# Reshaping a minibinder against a Luteimonas heme oxygenase

Target, heme oxygenase from Luteimonas: MEPSAPRPATGLTSQLRAATRGTHDHVDAAFPAGLDSPAVYVRYLQAILPLAQWLHRAWQPDWQALACWHAPERPQQLREDLRRLDTTPTAFELPADAISAAEWLGASYVMEGSAMGARLLARDLDRLQAAHPHVADARSFIDSQLADPRRWGRFRQVLDALPEADASDALRGARRGFGLVEHQLDAMEAPA

Starting binder, 64 residues: MSEEDRADREARPFVSGPLDRSDLPAMSPRQRRIFLAAEAASNGPDPDPDETPAERARRWFRGE

Predicted starting complex, target first:
Amino acid sequence: MEPSAPRPATGLTSQLRAATRGTHDHVDAAFPAGLDSPAVYVRYLQAILPLAQWLHRAWQPDWQALACWHAPERPQQLREDLRRLDTTPTAFELPADAISAAEWLGASYVMEGSAMGARLLARDLDRLQAAHPHVADARSFIDSQLADPRRWGRFRQVLDALPEADASDALRGARRGFGLVEHQLDAMEAPA
Amino acid sequence: MSEEDRADREARPFVSGPLDRSDLPAMSPRQRRIFLAAEAASNGPDPDPDETPAERARRWFRGE
Repeated sequence: MEPSAPRPATGLTSQLRAATRGTHDHVDAAFPAGLDSPAVYVRYLQAILPLAQWLHRAWQPDWQALACWHAPERPQQLREDLRRLDTTPTAFELPADAISAAEWLGASYVMEGSAMGARLLARDLDRLQAAHPHVADARSFIDSQLADPRRWGRFRQVLDALPEADASDALRGARRGFGLVEHQLDAMEAPA
Repeated sequence: MSEEDRADREARPFVSGPLDRSDLPAMSPRQRRIFLAAEAASNGPDPDPDETPAERARRWFRGE
């Protein structure tokens, strides 16, 4: 590992990033020109839908201290955006096992961290909308991700505050969460 | 068209982000400006003087 700089010691957020770097790079490589057409934007929305749905299903109401991260509207935002782009999502399967709160937060890292990517994508969507005005009606998920500029920073602090004993669960959740995104993306490339 | 537009098209797309400063060398100039502005906004002052979400989560996971 590189020598310690003025940055703090390795936190859980950095560990999650390191553990998912390969999958992250693979997903990004599927969008070599960013979001350059409505069809590519549809592909992006479909790729993230299984993760959003898994987080919704796996949430447990007794995780009250984490309630501010519960975002049950995301699957419907994604489905409505896709509907307005004339798309029925490619079918997907979700993990059936119960997960811990730490694993749920690790999977949430993938979703919450995508807000930084969404900042870069907003310009692509502005260009798409100029060329394809109906895209304006299909931005509810992305606009929601952009609405609170502090959310990602606060979420990183939550991850970095988790006890060391919970780190392996969070790592598992992050790998599985990115895995859902990657799998959905790969499934959409298969012939019908 | 412009030099900046060409640099954007040739840059890594970063569509799935999570992102941090280790990604800066791979970013185009426009991507860097957007990322640094977003990072600054993300780390802005907390208007809530009481328990932060991180403190609440730590306490909960520790059973305190």

The site spanned several target helices and the loops between them. The binder's long loop, around positions 12–20, ran past target H24, D28, F31 and Y109. Its third helix lay along target M116 and L120, the following turn met target P149–R156, and its last helix set W60 and F61 against a nonpolar patch around target L66 and A101.

All structures and binding effects here were computed, and none was measured. Each mutant was built on the current lead, initially the starting binder, and compared with it.

## F14H/R58L/F61M

Once F14H/R58L/F61M was made, predicted binding stayed about the same. In the binder's long loop, H14 gave up phenylalanine's contact with target L120 and hydrogen-bonded to target D28. On the last helix, L58 reached target V158 and L162 as well as A161, while M61 kept most of the nonpolar patch but lost target P163. Gains and losses may have cancelled, and the substitutions were not kept.

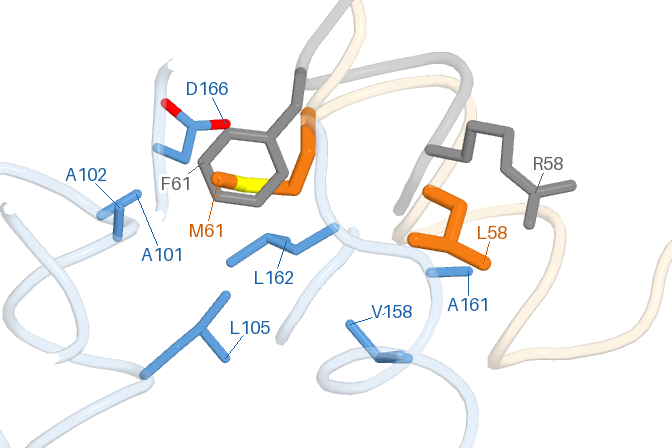
F61M and R58L near target A101, L105, V158 and L162, with old side chains in gray, new ones in orange and target residues in blue. Only one of the repeated predictions is pictured each time, with dashes for its possible hydrogen bonds; the text counts only contacts that most of the models share.

## P18I/D20N

The P18I/D20N mutant's predicted affinity seemed to match the current lead's. Binder I18 stayed against target Y109, G113 and F178, exchanged W152 for H24 and V110, and made backbone hydrogen bonds to target R17 and H24. Binder N20 still touched R17 but, being neutral, lost the salt bridge. The new contacts may have offset that loss. The lead was unchanged.

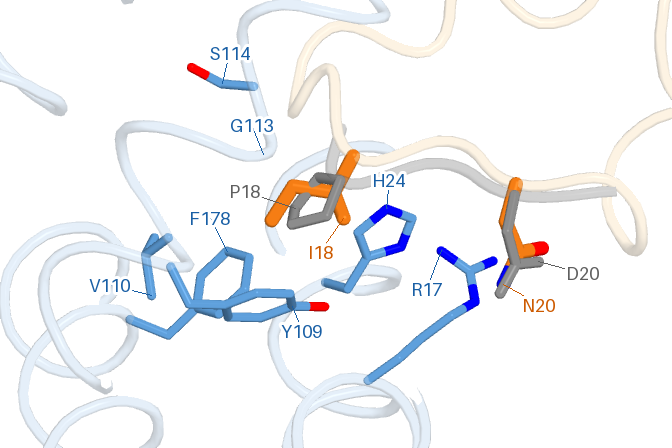
P18I and D20N with target R17, H24, Y109 and F178.

## S16D

For S16D, the model expected binding to fall. The binder's serine had hydrogen-bonded to target H24 and D28 and rested against V27. Aspartate held those first two residues only through its backbone and lost V27. A negative charge probably sat poorly beside the acidic D28 and nonpolar V27, and the substitution was dropped.

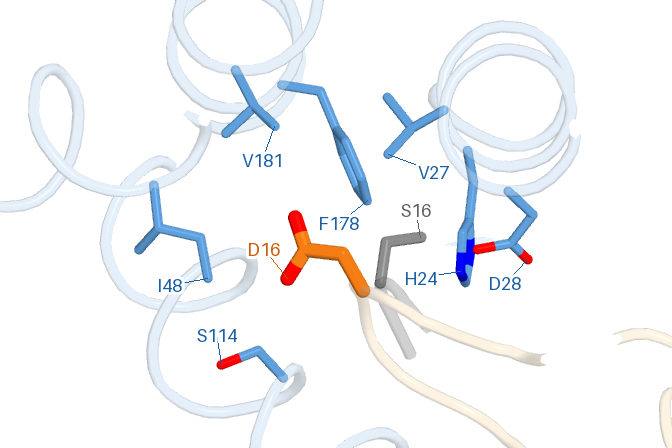
S16D beside target H24, V27 and D28.

## P13K/S22D/I34E

With P13K/S22D/I34E, the modelled complex remained about as stable as before. Binder position 13 shifted from target F31 to A33 and G34, and position 22 lost its faint contact with target R17. On the third helix, E34 traded isoleucine's packing against target R119 and L120 for a salt bridge to R123. That edge of the site seemed to accept either chemistry, but nothing was carried forward.

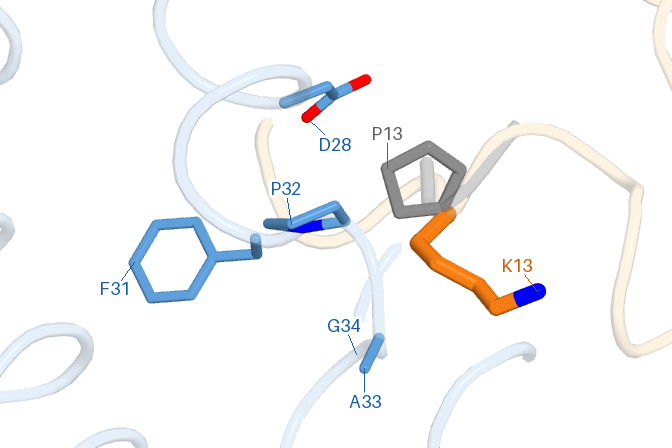
P13K next to target F31, P32, A33 and G34.

## D20E/R30Q/S42N

D20E/R30Q/S42N probably left the binder holding less tightly, according to the prediction. Binder D20 had paired with target R17, R30 had sat near the like-charged R123 and R127, and S42 had hydrogen-bonded to target P149, G153 and R154. The mutant could not be placed reliably on the target, so its contacts offered no explanation and no single substitution could be blamed. It was set aside.

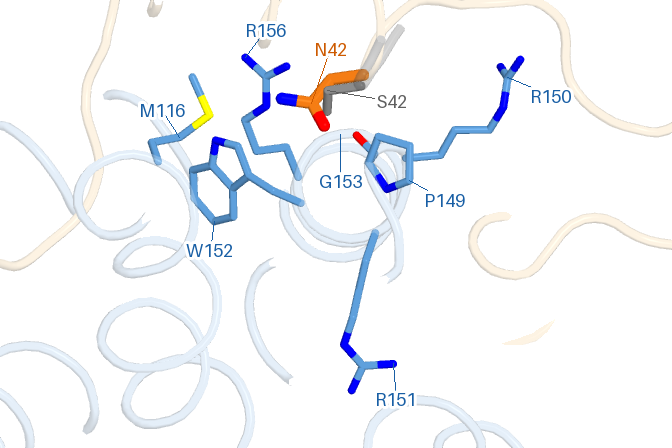
S42N among target P149, W152, G153 and R156.

## P13A/S16I

Once P13A/S16I was introduced, the predicted interaction strengthened. Binder A13 only grazed the target around F31, where proline had packed. Binder I16 made backbone hydrogen bonds to target H24 and D28, and its side chain extended beyond V27 to F31, Y44, I48 and V181. Neighbouring binder G17 gained a backbone hydrogen bond to target S114.

Serine had apparently left a hydrophobic pocket unfilled, which would also fit aspartate's poor showing there. Isoleucine was thus the likelier contributor, though it was not tested alone. This mutant became the current lead.

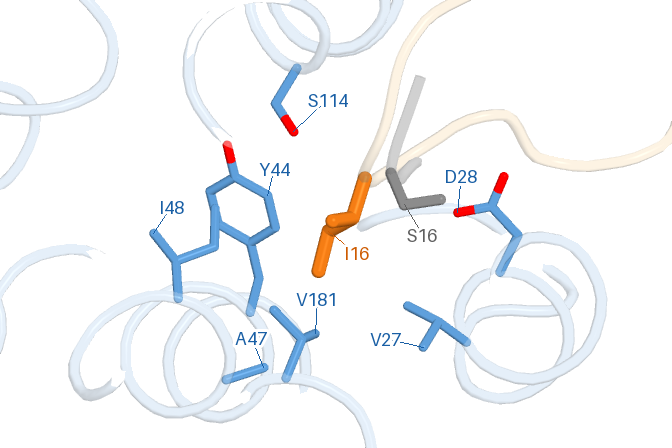
S16I with target V27, Y44, I48 and V181.

## A11E/R12A/A13G

The A11E/R12A/A13G mutant appeared to have lower predicted affinity than the current lead. Binder positions 11 and 13 remained marginal contacts, while A12 lost arginine's salt bridges to target D25 and D28. New salt bridges from binder E4 and D8 to target R123 and R127 did not compensate. The lost charge pairs or a floppier, glycine-containing loop could have been responsible. The mutant was discarded.

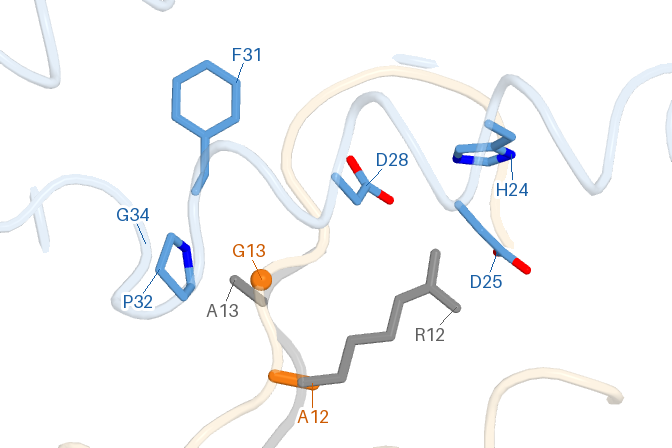
A13G and R12A near target D25, D28, F31 and P32.

## S42L/P45N

For S42L/P45N, binding was expected to drop. Binder L42 lay against target M116, W152 and G153 but lost serine's backbone hydrogen bond to P149. Binder N45 lost proline's backbone bond to target R150, and binder N43 let go of R156. Added bulk may have displaced this turn from its polar partners, although the two substitutions could not be separated. Neither was kept.

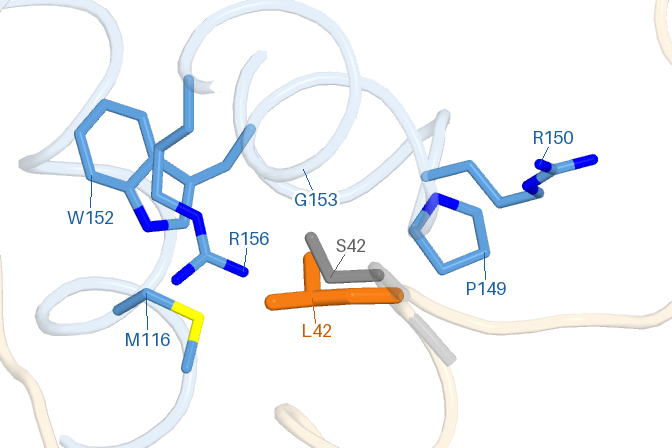
S42L with target M116, P149, W152 and G153.

## A41I

The computed complex held about as well with A41I as without it. At the end of the binder's third helix, alanine had only brushed target P149 and R150. Isoleucine made firmer contact with P149, but binder S42 lost its backbone hydrogen bond to that residue. The exchange looked even, and alanine stayed.

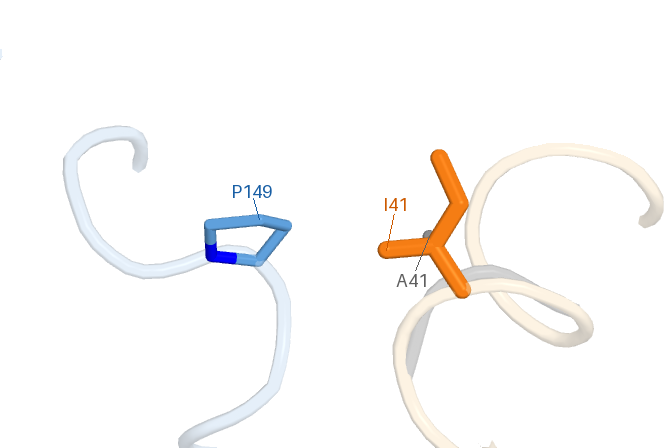
A41I beside target P149.

## L19M/G44V/A54V

L19M/G44V/A54V probably left the binder just as tightly bound in the model. Binder M19 covered target M116 and L120 as leucine had. Binder V44 touched target R150 instead of hydrogen-bonding to it through the backbone, and V54 added target R154 to its contacts with Q157 and V158. Elsewhere, binder I16 lost target I48 and binder P18 lost F178. The extra nonpolar bulk brought no net benefit, so the lead stood.

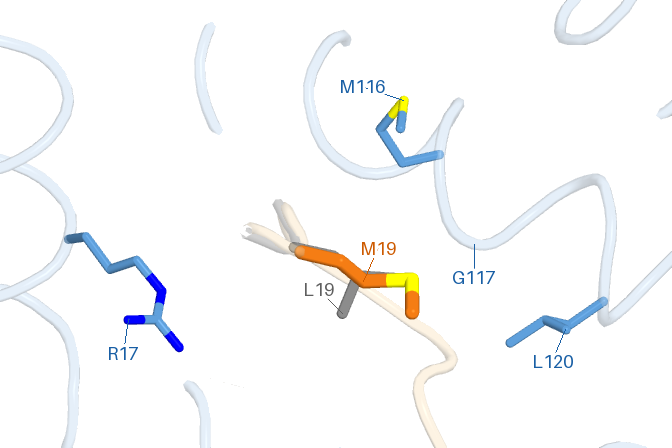
L19M with target R17, M116, G117 and L120.

## R12Q

With R12Q in place, the predicted interaction was essentially preserved. The binder's salt bridges to target D25 and D28 disappeared, and glutamine found no lasting partner. Those charge pairs apparently added little, perhaps because water competed for them. This also made their loss a less convincing explanation for the A11E/R12A/A13G result. The lead kept its arginine.

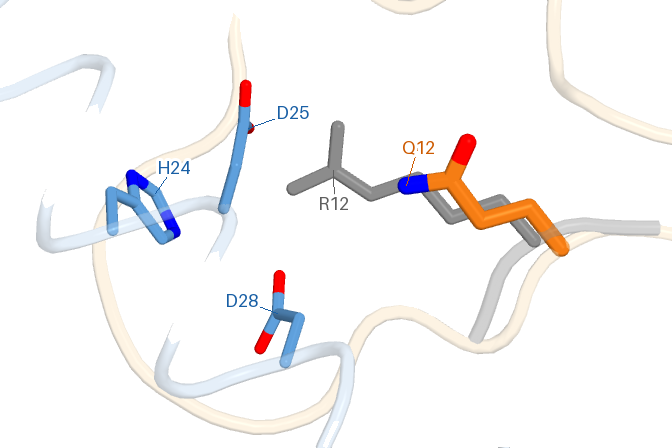
R12Q near target H24, D25 and D28.

## G44R

The G44R mutant's affinity seemed higher than the current lead's in the calculation. The backbone hydrogen bond from binder position 44 moved from target R150 to R154, and binder P45 lost its own bond to R150. These contacts did not explain the gain, particularly with a positive charge arriving beside target arginines. Replacing glycine may have steadied the turn, though valine had given no net gain in a combined mutant. G44R joined the lead.

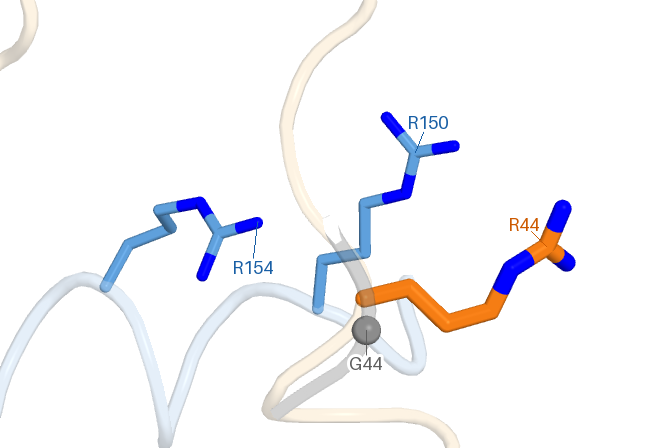
G44R alongside target R150 and R154.

## F14Y/F35L

For F14Y/F35L, the model anticipated weaker binding. Binder Y14 kept phenylalanine's contact with target L120. On the third helix, however, the smaller L35 scarcely reached target M116, which the aromatic ring had covered. That lost packing was a plausible cause, though a cost from tyrosine's hydroxyl could not be excluded. Both phenylalanines were retained.

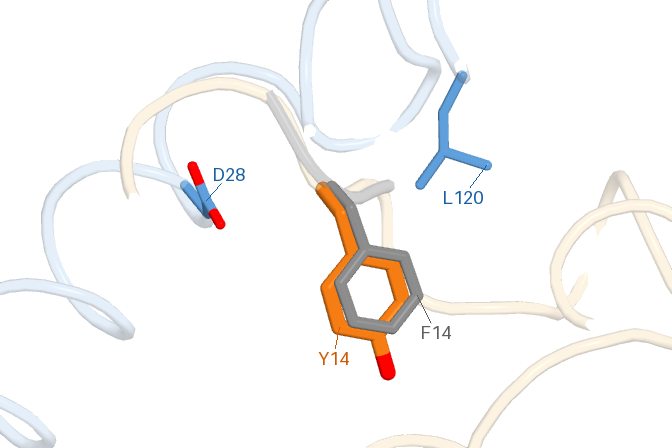
F14Y next to target D28 and L120.

## G17I/A41Y

Owing to G17I/A41Y, the modelled complex weakened sharply. Binder I17 leaned on target H24 and lost glycine's backbone hydrogen bond to S114, while binder I16 lost its backbone bonds to H24 and D28. Binder Y41 pressed against target P149 and R150, which alanine had only skimmed.

New backbone bonds formed from binder F14, P18 and R44, but they did not rescue the mutant. Since isoleucine had been tolerated at position 41, crowding at position 17 was the stronger suspect, although the larger tyrosine may have contributed. The pair was rejected.

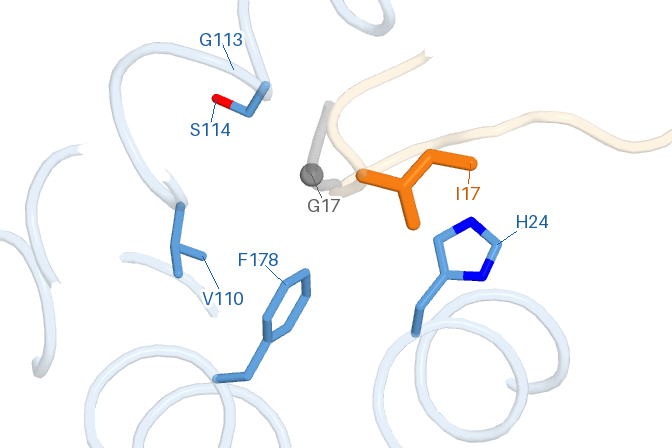
G17I among target H24, V110, G113 and S114.

## R12Q/V15P/Q31R

R12Q/V15P/Q31R probably tightened the binder's predicted hold on the target. Binder Q12 replaced arginine's salt bridges with a hydrogen bond to the backbone of target D28, and touched P32. Binder P15 kept valine's contacts with target F31, Y44 and L121 but lost its backbone bond to D28. Binder R31 stayed against target L120 and added a salt bridge to D124.

The loop also resettled: binder R9 and A11 gained backbone bonds to target G34, while F14 left L120 and I16 lost its bond to D28. R12Q alone had been neutral, pointing to a stiffening proline, the new salt bridge or the combination. All three substitutions were kept.

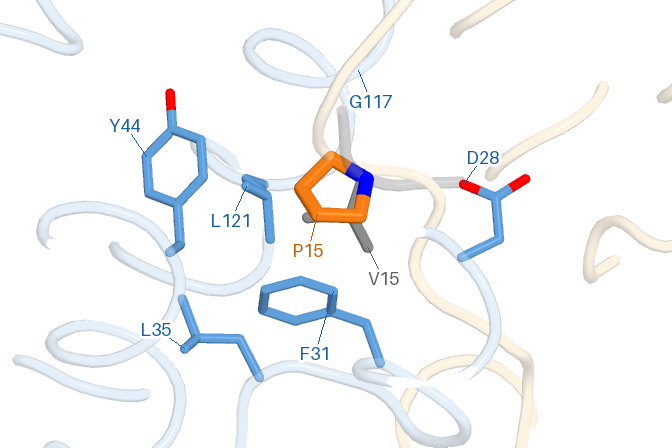
V15P with target D28, F31, Y44 and L121.

## What this target wants from a binder

The best design overall carried R12Q/P13A/V15P/S16I/Q31R/G44R. It was predicted to bind far better than the starting binder, with a confidently modelled interface.

Final binder: MSEEDRADREAQAFPIGPLDRSDLPAMSPRRRRIFLAAEAASNRPDPDPDETPAERARRWFRGE

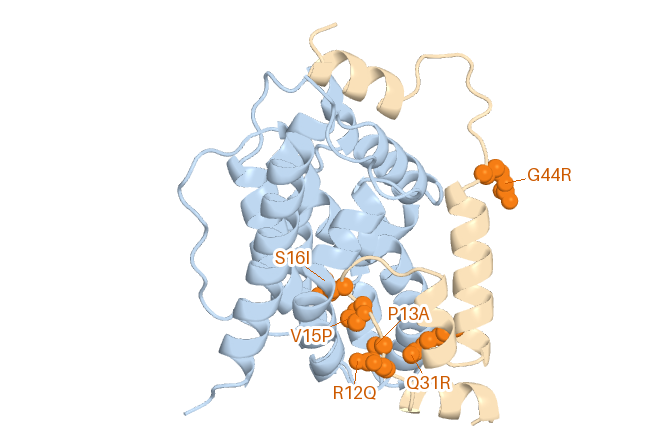
The whole final complex, with the target in pale blue, the binder in pale orange and side chains that differ from the start as orange spheres.

The predictions favored a long loop with a hydrophobic centre. That meant proline at binder position 15 against target F31 and L121, isoleucine at 16 in the pocket around V27, Y44, I48 and V181, and glycine at 17 beside S114. Nonpolar residues at 18 and 19 covered target Y109 and M116, binder D20 and D23 paired with target R17, and position 12 needed no charge.

Further along the binder, the predictions favored arginine at 31 facing target D124, phenylalanine at 35 over M116, a small serine at 42 and arginine at 44. Binder W60 and F61 occupied the nonpolar patch, although W60 was never varied and methionine was tolerated at 61 in a combined mutant.

The clearest thing to avoid was aspartate at binder position 16. With less certainty, because they came in combinations, the predictions also disfavored bulk at 17 or 42, a smaller side chain at 35 and glycine at 13.